# Substitutions in a helical minibinder against an NTF2-family protein

The surface covered by this binder is a broad, mostly greasy patch of the target, rich in tryptophan, with polar loops and exposed strand edges around its rim. The target is a nuclear transport factor 2 family protein from Micrococcales, and the binder is a 77-residue minibinder. Every structure and every binding outcome below was computed from models, not measured, so each is a prediction.

Target sequence: MVEGPVNPLRAYLESWHRQDIDGACEVLDDGCVVVDSHGTVLRGPAAVAEWMSAWVSAGGVVHDLAVTEETEGDGVVTAQWVLQVTWQGVEATVEGRSVAHVREDRITYLRDYATTGPLGDWDGTWQR

Starting binder sequence: NNLPVETIAKFMFLIKLILRALRKALDDGDDDPNSVVKDPHVTIKFRGRSREEREELLRQFERWEREYEEWERRRRQ

Folding the sequences together gives this model.
Amino acid sequence: MVEGPVNPLRAYLESWHRQDIDGACEVLDDGCVVVDSHGTVLRGPAAVAEWMSAWVSAGGVVHDLAVTEETEGDGVVTAQWVLQVTWQGVEATVEGRSVAHVREDRITYLRDYATTGPLGDWDGTWQR
Amino acid sequence: NNLPVETIAKFMFLIKLILRALRKALDDGDDDPNSVVKDPHVTIKFRGRSREEREELLRQFERWEREYEEWERRRRQ
């Protein structure tokens, strides 16, 4: 598979898919802030590298990470994704979204969102 | 196997998703070892685990959740 230049968020997500810690750090600004969907805050590429290392040390496997939709403009890049993992012997498929602020081809801020509870009475449309 | 609390904290997102799925499967009385818990954004599979194995897994994940809660509470003091 050959693709043209990818944005830093896509590159970051692909680095997680491949467990490529150096690749992830190459697209993170030295002063970056990464926030996961639980609200855990990681400051700087070294903290993200430790996070990725902790995943492997805890026996995590990323089977697939598919980007299903992307947007970009005015220094903001978003990606909708589907993540397929095994962790601590449990298989999970999780849908989520990342919002990244990008400056000079590096991520300065990244926030991940994933639903942690069942959807209420919402069918995917605005009712009013 | 114990995880360092800092690792537990890094993956509380996933721990909570798995806890919810384990609780739901056990509360529903689903003894199928290949059962799947699904909601619109998350699918959890227990791949061949018996009810007893799922209960053991639940105890382990609940232990991690308690460790995280103690650690977080102490940090706020």

On the target, W51, A54 and W55 lie on a helix, V90 to E95 and W87 on strands, and H38, Q88, G89 and the stretch from A114 to L119 in loops. The binder's first helix ran across the middle of this patch, with F11, L14 and I15 against the tryptophans. Its second helix added F61 and W64 beside W87 and Q88. Between the helices, T43 and K45 paired backbone to backbone with T93 and E91, while R47 formed a salt bridge with E91. Each mutant was compared with the best design so far.

## H41R

H41 sat in a binder loop, where it made a backbone pair and a further hydrogen bond with the target's E95 and packed against T115 and L119. The substitution put arginine there. The predicted call was that H41R did essentially nothing to binding, and the starting design was kept. R41 lost both hydrogen bonds but rested on T115 and T116. Its long side chain may have made up in packing for what was lost.

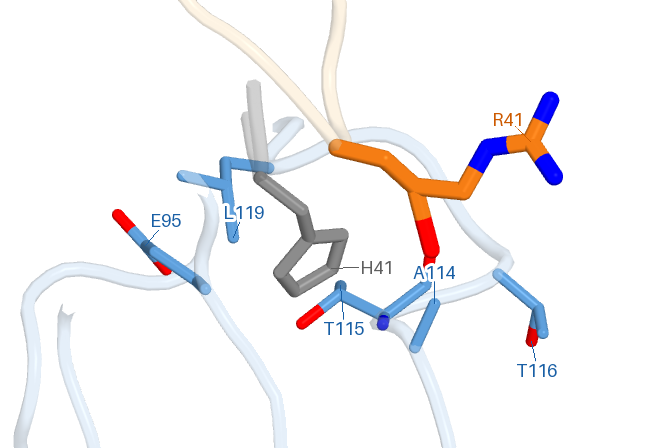
Close-up of H41R, with the old side chain in gray, the new one in orange, and target residues E95, A114, T115, T116 and L119 in blue. The close-ups each come from a single predicted structure, whose polar contacts are dashed; the text follows the consensus of the predictions, so the two can differ.

## W64L

W64, on the second helix, lay against W87 and Q88 of the target. Leucine replaced it. After W64L, the predicted affinity for the target was lower, and the substitution was dropped. L64 made only marginal contact with W87 and none with Q88, probably because leucine is smaller and lacks the flat aromatic surface of tryptophan.

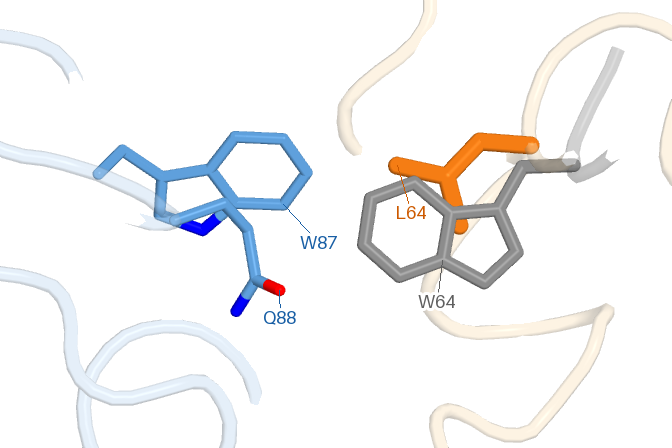
Close-up of W64L beside target residues W87 and Q88.

## L3F

L3, in the loop ahead of the first helix, packed against A58 and W87. Phenylalanine took its place. For predicted binding to the target, L3F was harmful, and L3 was retained. F3 kept both contacts and added Q88, but elsewhere F11 moved off W51 and Y68 lost its hydrogen bond to H38. The bulkier ring may have disturbed neighbors that were already well placed.

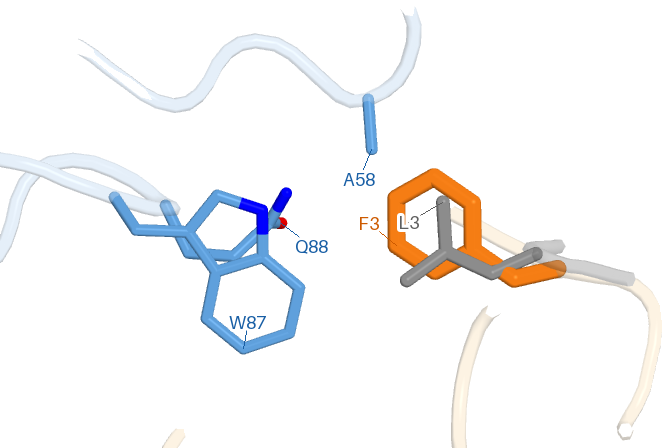
Close-up of L3F with target residues A58, W87 and Q88.

## R20Q

R20, near the end of the first helix, used its side chain to hydrogen-bond to the backbone of T116 and packed on G117 and P118. Glutamine was substituted. The R20Q mutant showed strongly reduced predicted binding to the target, so R20 stayed. Q20 still touched G117 and P118 but lost the hydrogen bond, which a shorter side chain probably could not maintain.

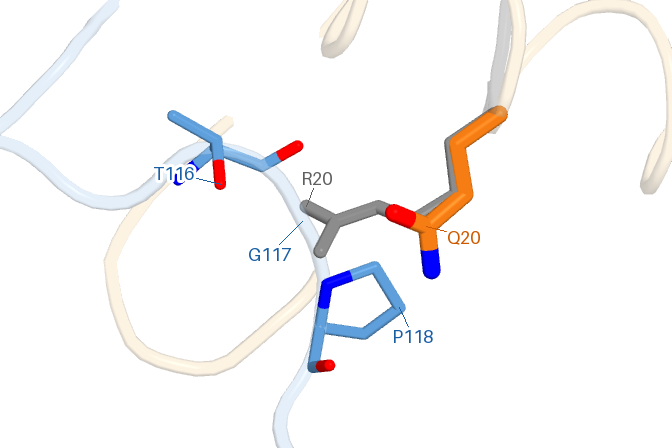
Close-up of R20Q with target residues T116, G117 and P118.

## K10P

K10, on the first helix, packed on W51 and hydrogen-bonded to it through its own backbone. The substitution was proline. The modeled outcome was a binder likely looser than the best design so far, which therefore stood. P10 packed on W51 and W55, but the backbone hydrogen bond was gone. Proline fits poorly inside a helix, a likely reason for the result.

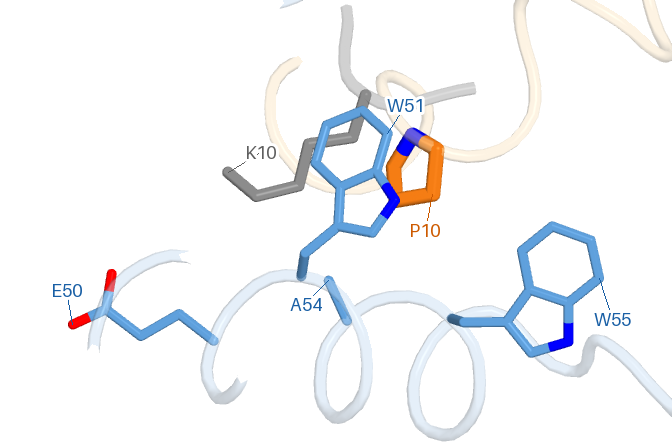
Close-up of K10P with target residues E50, W51, A54 and W55.

## F13Q

F13, on the first helix, only grazed S37, H38, A114 and T116. Glutamine replaced it. Relative to the best design so far, F13Q was predicted to give a looser binder, and it was not carried forward. Q13 packed on H38, yet K10 lost its backbone hydrogen bond to W51 and L14 left W55. Losing a large hydrophobic side chain may have weakened this part of the helix.

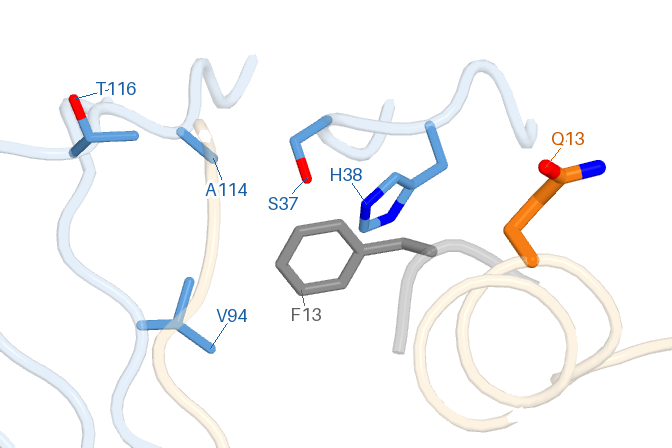
Close-up of F13Q with target residues S37, H38, V94, A114 and T116.

## M12I

M12, next along the same helix, packed on H38. Isoleucine was substituted. The predicted call was that M12I enhanced binding, so it was carried forward into the best design so far. I12 touched the same histidine, and small shifts elsewhere brought L3 onto Q88, K10 onto A54 and I44 onto V90, while W64 came away from W87. The contacts do not clearly explain the gain, though the position remained hydrophobic.

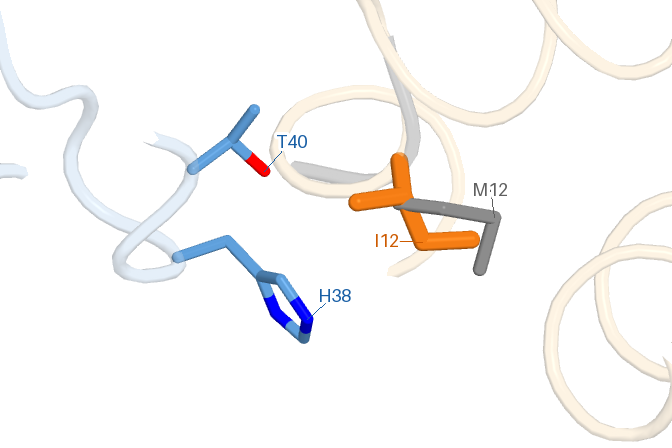
Close-up of M12I with target residues H38 and T40.

## F61L

F61, on the second helix, packed on W87 and V90. Leucine replaced it. After F61L, the predicted affinity for the target was far lower, and the substitution was discarded. L61 scarcely reached W87 and no longer met V90. As at W64, the smaller, non-aromatic side chain probably left part of the tryptophan surface uncovered.

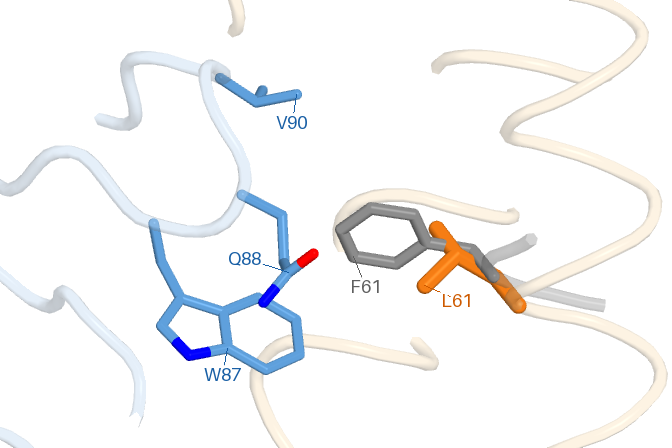
Close-up of F61L with target residues W87, Q88 and V90.

## R49M

R49, in a binder loop, hydrogen-bonded through its side chain to the backbone of G89. The substitution was methionine. For predicted binding to the target, R49M was beneficial, and it joined M12I in the best design so far. M49 itself made little contact with G89, and the hydrogen bond vanished. Away from the site, F13 now packed on S37, A114 and T116, which may account for some of the gain.

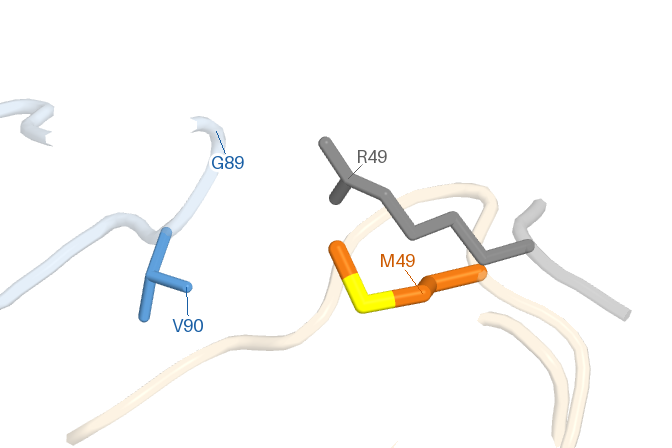
Close-up of R49M with target residues G89 and V90.

## F13N

F13 now packed on S37, V94, A114, T115 and T116. Asparagine was placed there. The F13N mutant showed strongly reduced predicted binding to the target, and F13 was kept. N13 touched only H38, and that weakly. A small polar side chain probably cannot fill the space the phenylalanine had occupied, in keeping with the loss predicted for F13Q.

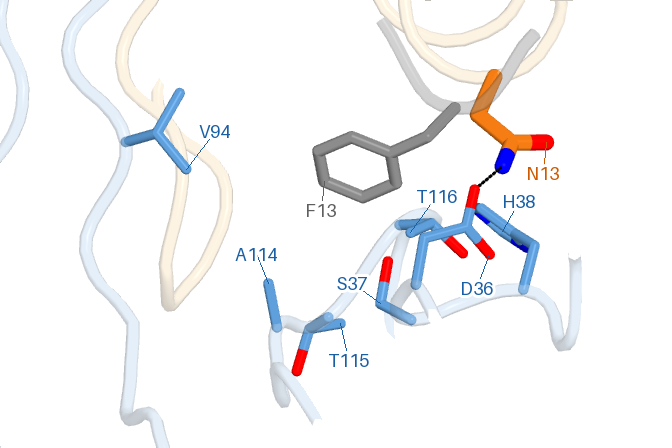
Close-up of F13N with target residues D36, S37, H38, V94, A114, T115 and T116.

## K16Q

K16, one helical turn beyond I12, packed on H38. Glutamine replaced it. The modeled outcome was a binder likely on par with the best design so far, which was left unchanged. Q16 formed a hydrogen bond to H38 in place of the packing, so one modest contact seems to have been exchanged for another.

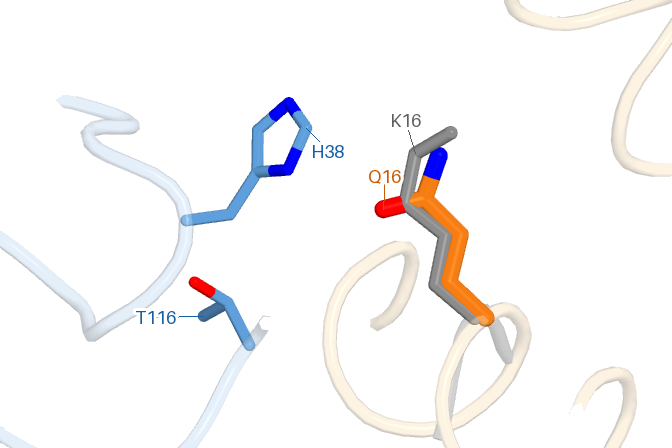
Close-up of K16Q with target residues H38 and T116.

## K10Q

K10 by now packed on E50, W51 and A54 and kept its backbone hydrogen bond to W51. The substitution was glutamine. Relative to the best design so far, K10Q was predicted to give a looser binder, and it was set aside. Q10 held on to W51 alone. Glutamine lacks the positive charge that would have suited the acidic E50, which may have contributed.

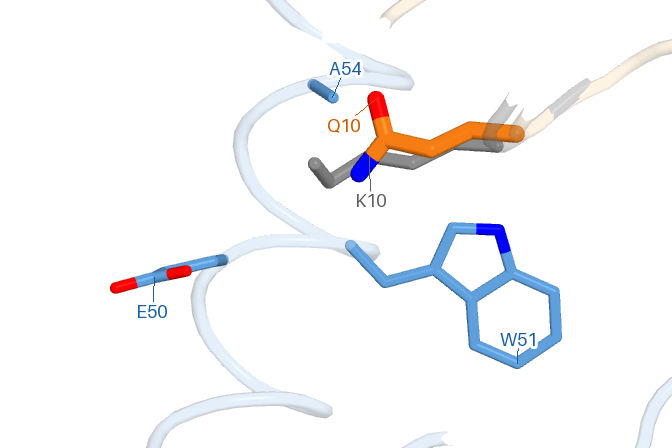
Close-up of K10Q with target residues E50, W51 and A54.

## R47Y

R47, in the loop after the pairing strand, formed a salt bridge with E91. Tyrosine was substituted. The predicted call was that R47Y reduced binding, and R47 remained. Y47 packed on V90 and E91 and hydrogen-bonded to E91, but a neutral side chain cannot replace a salt bridge, and that loss of charge pairing probably mattered more.

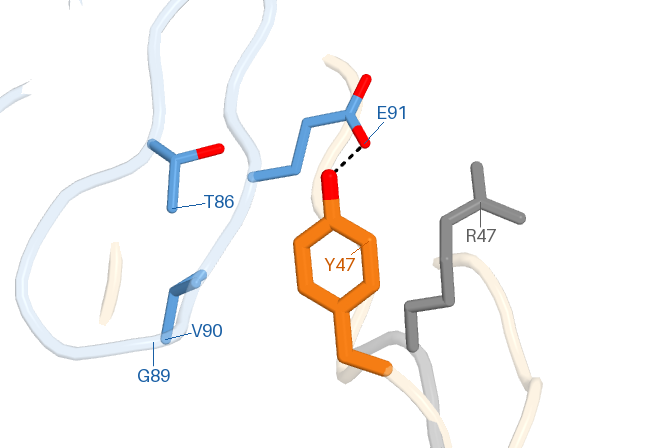
Close-up of R47Y with target residues T86, G89, V90 and E91.

## L17N

L17, on the first helix, packed on T116. Asparagine replaced it. After L17N, the predicted affinity for the target was lower, and the substitution was rejected. N17 had no lasting contact with the target, although V42 and I44 picked up contacts with V94 and V90. The polar side chain was probably a poor substitute for leucine's hydrophobic bulk.

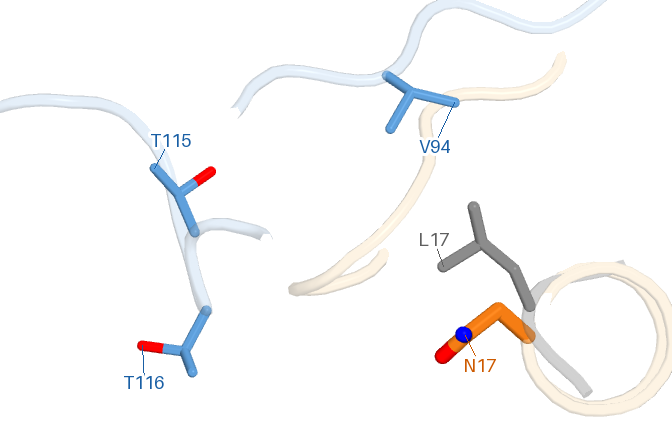
Close-up of L17N with target residues V94, T115 and T116.

## F11R

F11, on the first helix, packed on W51, A54, W55 and W87. The substitution was arginine. For predicted binding to the target, F11R was severely harmful, and F11 was retained. R11 still packed on all three tryptophans and even hydrogen-bonded to the backbone of W51. The likely cost was placing a charged group against a mostly hydrophobic surface.

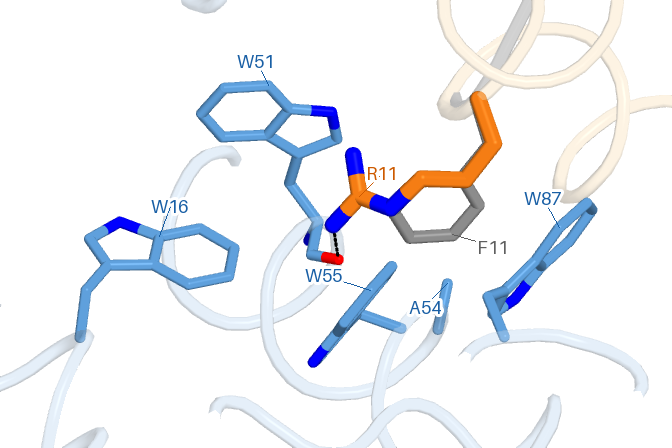
Close-up of F11R with target residues W16, W51, A54, W55 and W87.

## P33E

P33 sat in the loop between the first helix and the strands, with no lasting contact with the target. Glutamate replaced it. The P33E mutant showed improved predicted binding to the target and became part of the best design so far, alongside M12I and R49M. E33 did not touch the target either. M49 now packed on G89, but the contacts do not show how a change at this distance produced the gain.

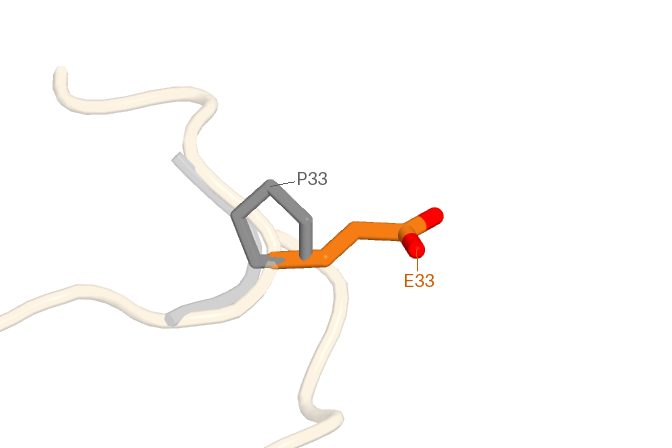
Close-up of P33E, where no target residue is close enough to be drawn.

## D39E

D39, at the first binder strand, made no lasting contact with the target. Glutamate was substituted. The modeled outcome was a binder likely on par with the best design so far, so D39 stayed. E39 also stood clear of the target, while neighboring P40 packed on L119. Both side chains are acidic, which fits the lack of change.

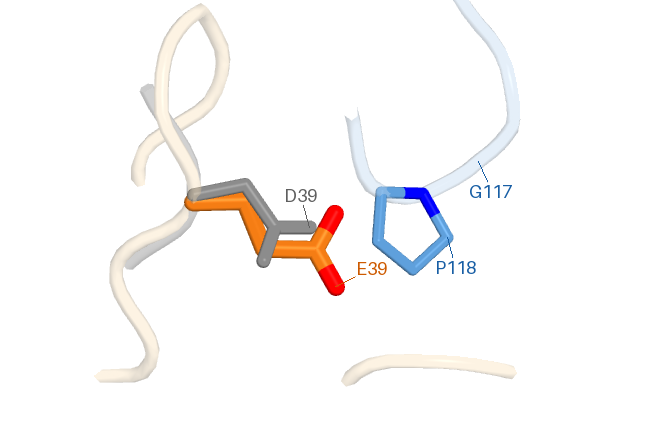
Close-up of D39E with target residues G117 and P118.

## The final design

The overall best was the starting design with M12I + R49M + P33E. It was predicted to bind far better than the start.

Final binder sequence: NNLPVETIAKFIFLIKLILRALRKALDDGDDDENSVVKDPHVTIKFRGMSREEREELLRQFERWEREYEEWERRRRQ

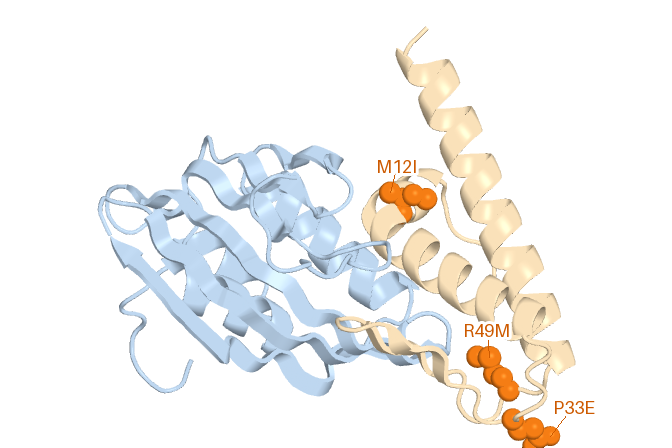
The whole final complex, with the target in pale blue, the binder in pale orange, and the side chains that differ from the start as orange spheres.

## What this target wants from a binder

The predictions favor a binder that covers the target's tryptophans with large hydrophobic side chains. F11 should stay aromatic or at least uncharged against W51, W55 and W87, since arginine there was costly even with its contacts largely kept. F61 and W64 call for aromatic rings over W87, as leucine fell short at both. F13 and L17 need hydrophobic bulk near T116, where polar replacements lost ground. More bulk is not always better, though: phenylalanine at L3 was unfavorable.

Around the rim, charge and hydrogen bonding matter at particular positions. R47 is best kept as a partner for E91, R20 as a long, positively charged residue by T116 to P118, and K10 as a lysine near E50 and W51, with proline avoided there. H41 and K16 appear more tolerant, at least of arginine and glutamine respectively.

Isoleucine at position 12, methionine at 49 and glutamate at 33 were each favored when introduced singly, but their contacts only partly explain why, or not at all at 33. They are better treated as leads to test than as general rules.